The target was a CENP-V/GFA domain-containing protein from Mesorhizobium.

Target sequence: MTVHSGGCHCGNIRLSFSTALDPAALEIRACQCSFCIRHGSRAAADPNGRLVVSVADRERLQVYRFGLRTADYLVCRDCGVYVAAIAGEGSDATAVVIVNALDDRERFSREPIAVRFDAETREQRLARRRRNWMPVEIQGI

Starting nanobody, numbered sequentially along the chain: QVQLVESGGGLVQAGGSLRLSCAASGSVNDSTPMGWYRQAPGKQRELVAAIFGGSVAFYADSVKGRFTLSRDNAKNTVYLQMNSLKPEDTAVYYCNVLHDGKYWGQGTQVTVSS

This is the structural model for those sequences.
Amino acid sequence: MTVHSGGCHCGNIRLSFSTALDPAALEIRACQCSFCIRHGSRAAADPNGRLVVSVADRERLQVYRFGLRTADYLVCRDCGVYVAAIAGEGSDATAVVIVNALDDRERFSREPIAVRFDAETREQRLARRRRNWMPVEIQGI
Amino acid sequence: QVQLVESGGGLVQAGGSLRLSCAASGSVNDSTPMGWYRQAPGKQRELVAAIFGGSVAFYADSVKGRFTLSRDNAKNTVYLQMNSLKPEDTAVYYCNVLHDGKYWGQGTQVTVSS
């Protein structure tokens, strides 16, 4: 297991992405929805890995929801960096990490796959995330 | 304008459970950060739990593992499930919007007897 650190630009939201996979082998997805394309975001997950999201000041956390409103998109209110998306409840919550926000982002070197999910039903979207996203823990400091 | 109505309080023996409800209207939606607070007699109001969106929740250390926050978007309602209640959980419980929540309702009384 290797831990990849990262977070938003001002440090309010910090990330720890744990994976046994080589960063150069990990699939990277560039979602083409209107939110993700504006961020130029590249998302990754390892279903056998883990993401820890630590928030120093909850007052500076923004959670955004749109479309089918089935996921929480985590953005820092101060610096505007989008760092992760989270879906599900409690111990069943799963996430993707936004590779752009990782400190060693250049090691995640696979060509991003352009993906579109706008034709999915709510159930299809939830099922795909349960299968493909990773366990997540959210901490306040 | 934001309108919030707390309910679900009562008298319960230690070890018991209660579920509090916060029915929201006005400008509150599933992206609005919401919190449950409590105020025991002679003490300051404290944040007990907060929910951002549908999946991101924070809990005070004193209630972690015992209290669970959830959100029912169809009813625009936030719930606080309180399990393994202790006498020190006795307080008036209030819900509010986290950021600029300026107005407090009457709250709902929770009394935990030994």
């Amino acid at each position: 297991m290797t831990v990849h650190s990262g977070g938003c630009h001002c440090g309010n939201i910090r990330l720890s992405f744990s994976t046994a996979l080589d960063p150069a082998a990990l699939e990277i997805r560039a979602c083409q929805c209107s939110f993700c394309i504006r961020h130029g975001s590249r998302a990754a997950a390892d279903p056998n890995g883990r993401l820890v999201v630590s928030v120093a000041d909850r007052e500076r956390l923004q959670v955004y929801r749109f479309g089918l409103r089935t996921a929480d998109y985590l953005v820092c209110r101060d610096c505007g960096v989008y760092v992760a998306a989270i879906a599900g409840e409690g111990s069943d919550a799963t996430a993707v990490v936004i590779v752009n926000a990782l400190d060693d982002r250049e090691r995640f070197s696979r060509e991003p796959i352009a993906v579109r999910f706008d034709a999915e039903t709510r159930e299809q979207r939830l099922a795909r995330r349960r299968r493909n996203w990773m366990p997540v823990e959210i901490q306040g400091i | 304008q934001v309108q919030l109505v707390e309910s679900g309080g009562g008298l319960v023996q230690a070890g018991g459970s209660l579920r509090l409800s916060c029915a929201a209207s006005g400008s509150v939606n599933d992206s609005t950060p919401m919190g449950w607070y409590r105020q025991a007699p002679g003490k300051q109001r404290e944040l007990v739990a907060a929910i951002f969106g549908g999946s991101v929740a924070f809990y005070a250390d004193s209630v972690k593992g015992r209290f669970t926050l959830s959100r029912d978007n169809a009813k625009n309602t936030v719930y606080l499930q309180m399990n393994s209640l202790k006498p020190e959980d006795t307080a008036v419980y209030y819900c509010n919007v986290l950021h600029d929540g300026k107005y407090w309702g009457q709250g709902t009384q929770v009394t935990v007897s030994s």

All structures and effects on binding described here were predicted by computer, not measured.

## Step 1: F52K

In the binder's CDR2, Phe52 packed against the target's Arg58, Leu61 and Val63. Put simply, F52K was predicted to make the binder hold on far less tightly. No reliable pose emerged, probably because a charged lysine suited this largely hydrophobic patch poorly.

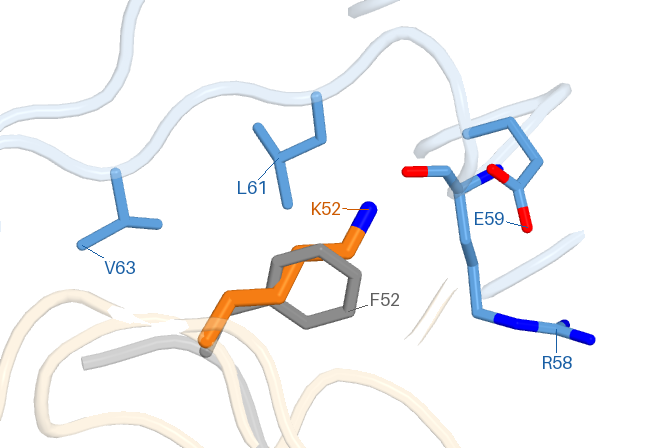
F52K laid onto the earlier pose near target Arg58, Leu61 and Val63, with the old side chain gray, the new one orange and target residues blue. Dashes in these pictures mark polar contacts in a single prediction; the text follows the consensus of the predictions, so the two can differ.

## Step 2: N29V+D30F

In CDR1, Asn29 grazed the target's Arg69, while Asp30 formed salt bridges with Arg65 and Arg69. When N29V+D30F was introduced, predicted binding weakened sharply. The model could not place the binder confidently. Losing the salt bridges was a plausible cause, though the substitutions were not separated.

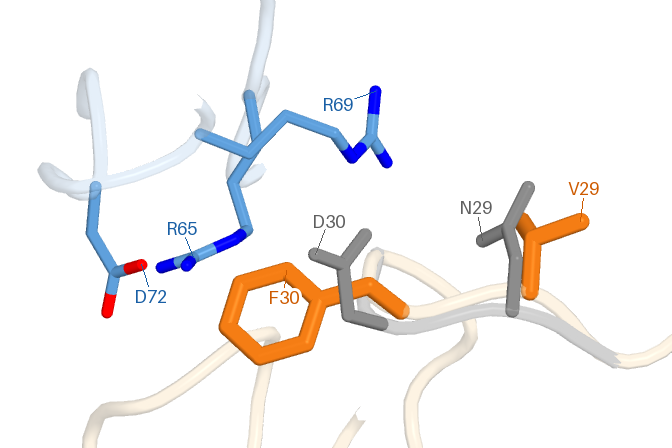
N29V+D30F laid onto the earlier pose near target Arg65 and Arg69.

## Step 3: D30L+F58G

This pair replaced the salt-bridging Asp30 and CDR2's Phe58, which lay against the target's Val55, Arg58, Leu61 and residues Ile138 to Gly140. The binder bearing D30L+F58G was expected to engage far less tightly than the starting design. Its position was uncertain, perhaps because both a charge and a broad packing surface had gone.

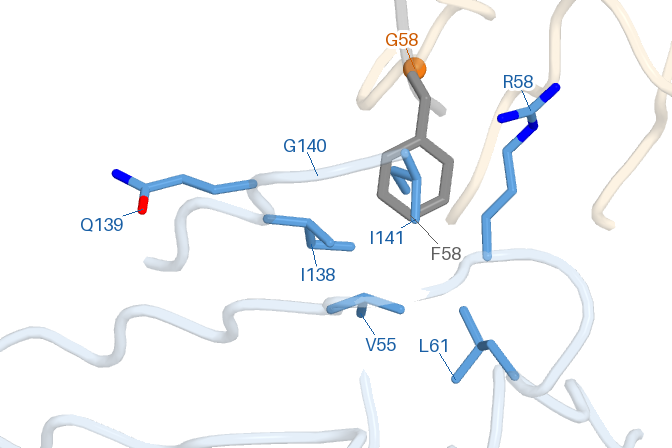
F58G near target Arg58, Leu61 and Ile138.

## Step 4: F52D

Aspartate replaced the Phe52 ring that rested on the target's Arg58, Leu61 and Val63. The model indicated severely impaired binding, with no dependable pose. Both charges had now fared badly here, suggesting a need for nonpolar packing.

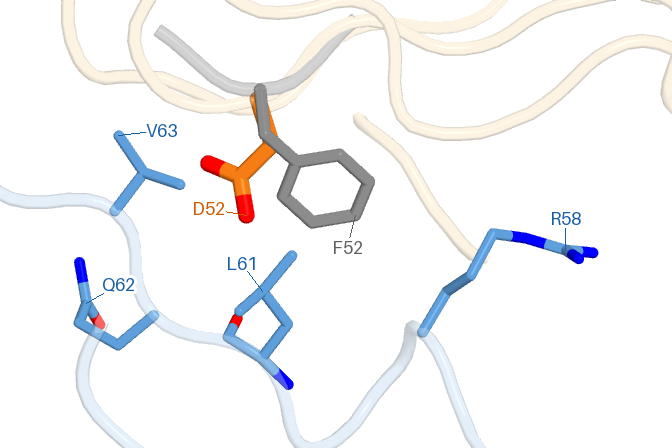
F52D laid onto the earlier pose near target Arg58, Leu61 and Val63.

## Step 5: G54I+A57T

In CDR2, the backbone of Gly54 hydrogen-bonded to the target's Asp72, while Ala57 had no steady contact. Checked in silico, G54I+A57T looked like an upgrade and became the best design so far.

Ile54 kept the backbone bond and packed against the target's Arg65 and Glu89; Thr57 merely brushed Ile138. The binder's Ser55 gained a hydrogen bond to Asp72, while its Val56 lost contact with Val63 and Asp72. Isoleucine may have helped by covering the nonpolar stems of two charged side chains, but it was never tested alone.

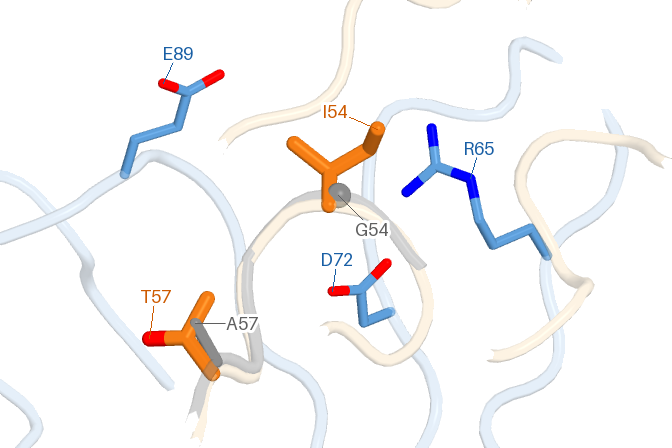
G54I+A57T near target Arg65, Asp72 and Glu89.

## Step 6: D30N

The binder's Asp30 packed on the target's Arg65 and paired ionically with Arg65 and Arg69. Put simply, D30N loosened the predicted grip. Asn30 still hydrogen-bonded to both arginines, but formed no salt bridges. Since the two side chains are similar in shape, the negative charge itself appeared to matter.

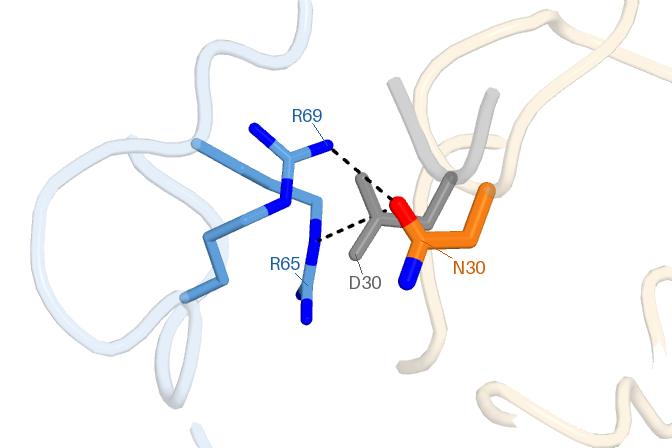
D30N near target Arg65 and Arg69.

## Step 7: D30P+G53L

Along with the arginine-binding Asp30, this step changed CDR2's Gly53, which lightly touched the target's Val63, Arg65 and Asp72. When D30P+G53L entered the best design so far, computed binding fell steeply and no clear pose remained. Proline removed the charge and leucine may have crowded the interface; either could have been responsible.

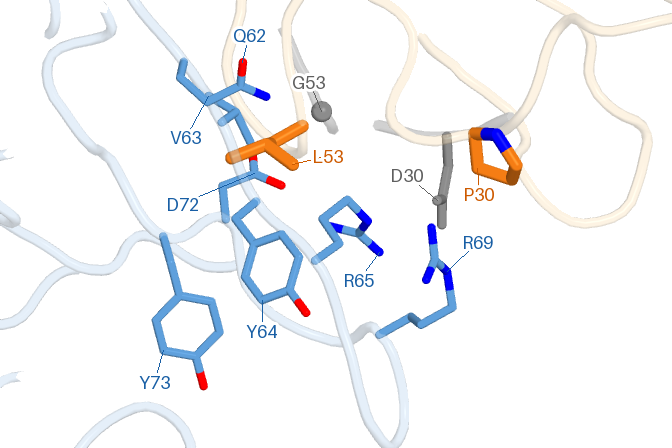
D30P+G53L laid onto the earlier pose near target Val63, Arg65, Arg69 and Asp72.

## Step 8: D30R+S55T

Asp30, partner to the two target arginines, changed alongside CDR2's Ser55, which hydrogen-bonded to the target's Asp72 and Gly88 backbone and packed on Ile86. The binder bearing D30R+S55T was predicted to engage far less tightly than the best design so far. It could not be positioned reliably. Repulsion between arginines was a likely contributor, leaving threonine's own effect unknown.

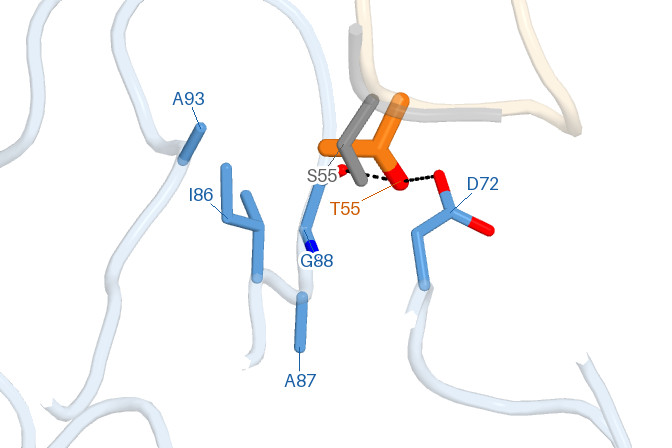
S55T near target Asp72, Ile86 and Gly88.

## Step 9: F58I+H99Y

The binder's Phe58 covered the target patch around Leu61 and Ile138. In CDR3, His99 packed on the target's Glu59 and Arg77 and hydrogen-bonded to the Glu59 backbone. For F58I+H99Y, the model indicated impaired binding.

Ile58 reached only the target's Gly140 and Ile141. Tyr99 retained histidine's packing but bonded to the backbone of Arg58 and Leu61 instead. Elsewhere, the binder's Ser55 lost one bond to Asp72 and its Leu98 left Arg58, although some new packing appeared. Losing the ring at binder position 58 may have hurt, but its share could not be isolated.

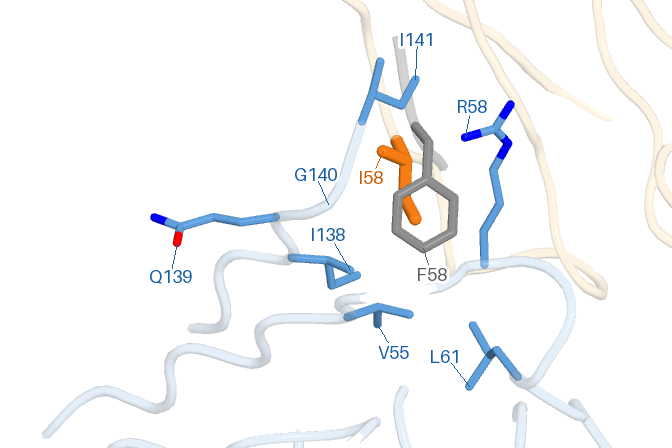
F58I near target Leu61, Gly140 and Ile141.

## Step 10: F52L+G53F

The binder's Phe52 sat on the target's Arg58, Leu61 and Val63, while Gly53 skimmed Val63, Arg65 and Asp72. Checked in silico, F52L+G53F looked like a major downgrade, without a trustworthy pose. Leucine might have filled the patch less well, or a ring might not have fitted in place of glycine.

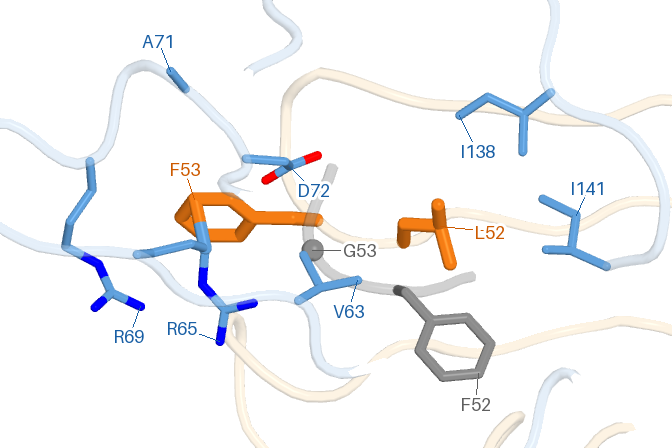
F52L+G53F near target Val63, Arg65 and Asp72.

## Step 11: D30Y+F52R

This pair replaced both Asp30, with its salt bridges, and Phe52, with its packing around the target's Leu61. Put simply, D30Y+F52R greatly weakened predicted binding.

The binder adopted a different pose, in which Tyr30 had no steady contact. Arg52 formed salt bridges with the target's Asp72 and Glu89 and bonded to the Arg69 backbone, but lay near the like-charged Arg65. These interactions apparently could not replace the original ones.

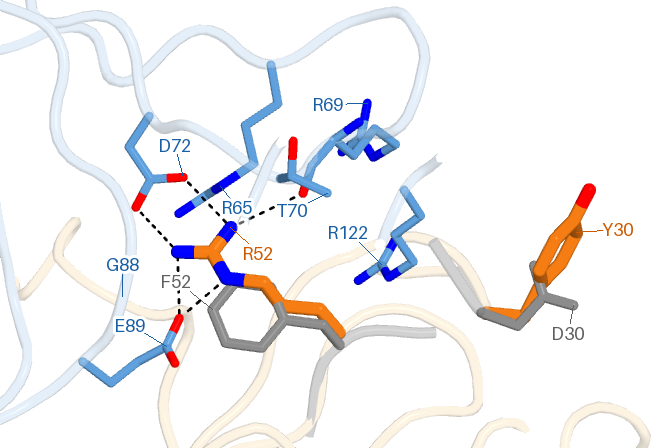
D30Y+F52R near target Arg65, Asp72 and Glu89, with the old binder laid onto the new pose.

## Step 12: P33Y+F58W

In CDR1, Pro33 made no steady contact, whereas Phe58 packed broadly from the target's Leu61 to its C-terminal segment. When P33Y+F58W was introduced, predicted binding improved, making this the best design so far.

Tyr33 packed on the target's Arg58 and Ile141, hydrogen-bonding to the former and to the latter's backbone. Trp58 packed only on Ile141. The binder's Ala50 also reached Ile141, its Ser55 reached Ala87, and its framework Tyr37 bonded to Arg58. Meanwhile, its Leu47 and Phe52 left Arg58, and Ser55 lost one bond to Asp72. Enclosing Ile141 while giving Arg58 polar partners probably outweighed the losses, though neither substitution could be credited alone.

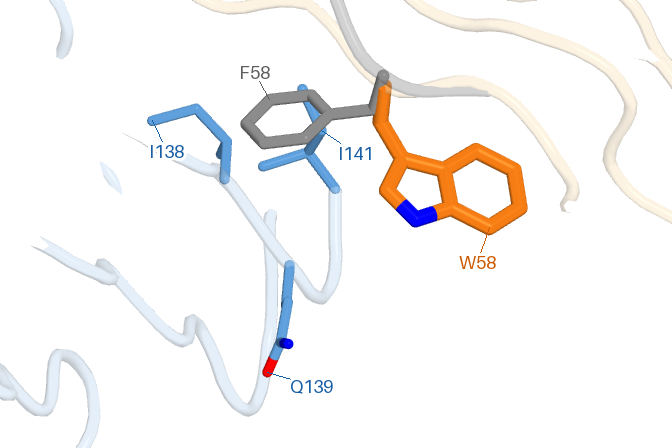
F58W near target Ile138, Gln139 and Ile141, with the old binder laid onto the new pose.

## Step 13: V56F

By now, CDR2's Val56 packed on the target's Asp72, Ile138 and Ile141, and its backbone again bonded to Asp72. The binder bearing V56F was expected to engage far less tightly than the best design so far. No convincing pose was found, suggesting that the ring was too bulky.

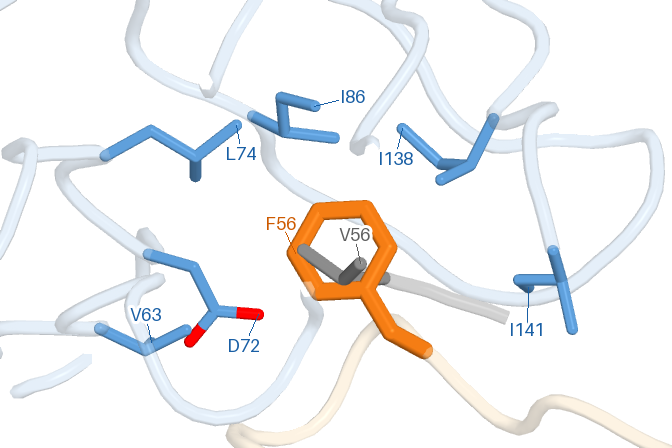
V56F near target Asp72, Ile138 and Ile141.

## Step 14: V56A

Alanine next replaced the same valine beside the target's Asp72, Ile138 and Ile141. The model indicated greatly impaired binding and again left the pose unresolved. With larger and smaller residues both disfavored, the site seemed to need a close fit.

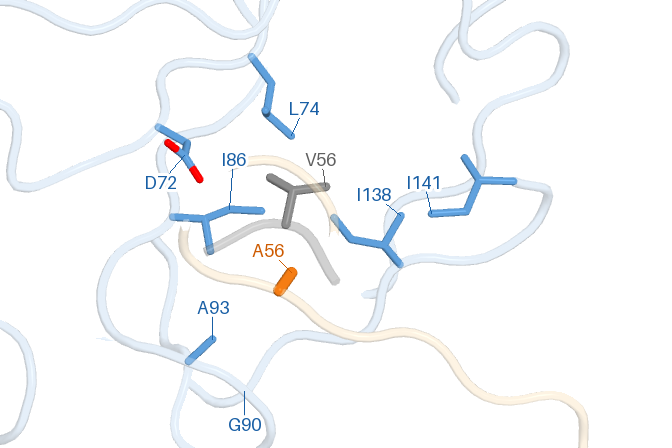
V56A near target Asp72, Ile138 and Ile141.

## Step 15: L98K

In CDR3, Leu98 packed against the target's Arg58. Checked in silico, L98K looked like a substantial downgrade.

Lys98 instead packed on the target's Glu59 and formed a salt bridge with it. The binder's Lys64 also paired with Glu137, and its Trp58 reached Gln139. However, Tyr33 lost its bond to the target's Ile141 backbone, and Ala50 lost its packing there. The new salt bridges apparently did not compensate for the disruption around Arg58 and Ile141.

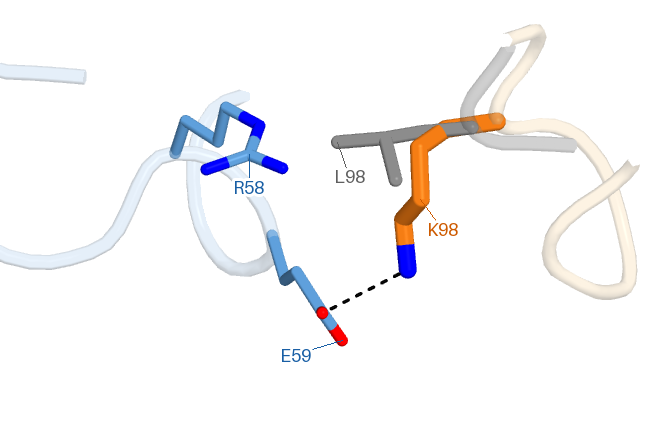
L98K near target Arg58 and Glu59.

## Step 16: M34Y

Met34 in CDR1 had no steady contact with the target. Put simply, M34Y tightened predicted binding, and it was kept. Tyr34 made no steady contact either, although the binder's Lys102 gained packing on the target's Glu59. The contacts did not clearly explain the gain, which may have been indirect.

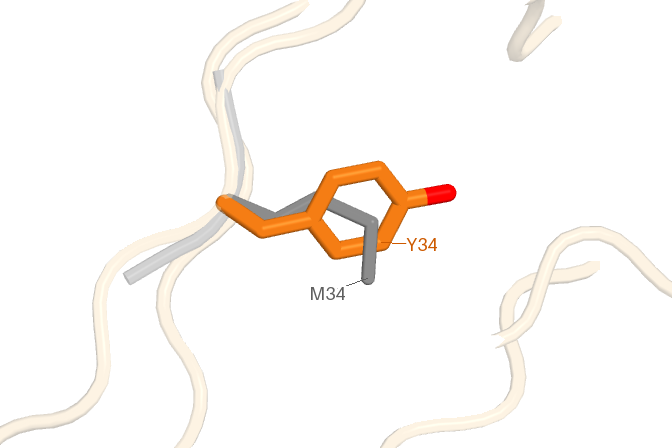
M34Y, with no target residue close enough to be drawn.

## The resulting design

The best design overall carried P33Y+M34Y+G54I+A57T+F58W. It had a confidently modelled interface and was predicted to bind far better than the starting nanobody.

Final sequence: QVQLVESGGGLVQAGGSLRLSCAASGSVNDSTYYGWYRQAPGKQRELVAAIFGISVTWYADSVKGRFTLSRDNAKNTVYLQMNSLKPEDTAVYYCNVLHDGKYWGQGTQVTVSS

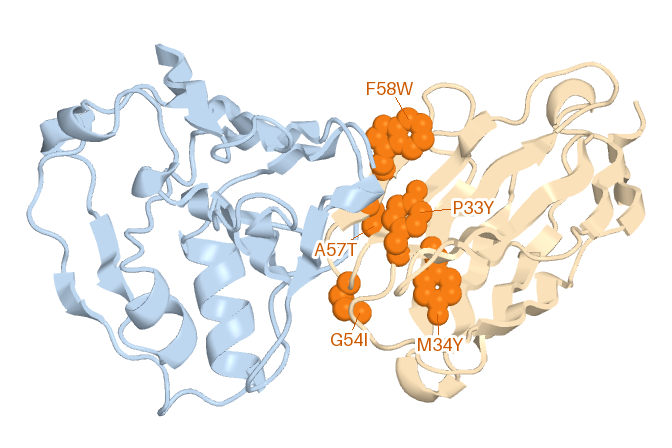
The final complex, with the target pale blue, the binder pale orange and substituted side chains as orange spheres.

## What the target wanted

The predictions favored a negative charge at binder position 30, facing the target's Arg65 and Arg69, and phenylalanine at 52, against Leu61 and Val63. The backbone of binder residues 54 to 56 bonded to the target's Asp72, with Ile54 covering Arg65 and Glu89, Ser55 fitting beside Ile86 to Gly88, and a closely fitting Val56 against Ile138 and Ile141.

Aromatic residues at binder positions 33 and 58 were favored as a pair around the target's Ile141. The target's Arg58 took hydrogen bonds from Tyr33 and Tyr37 and packing from Leu98, while its Glu59 formed a salt bridge with the binder's Lys102. Tyrosine was preferred to methionine at binder position 34, despite lacking steady contact.

The predictions argued against removing the binder's charge at 30, adding charge at 52, resizing Val56 or placing lysine at 98. Bulky replacements for Gly53 also looked risky, although they were tested only alongside other substitutions.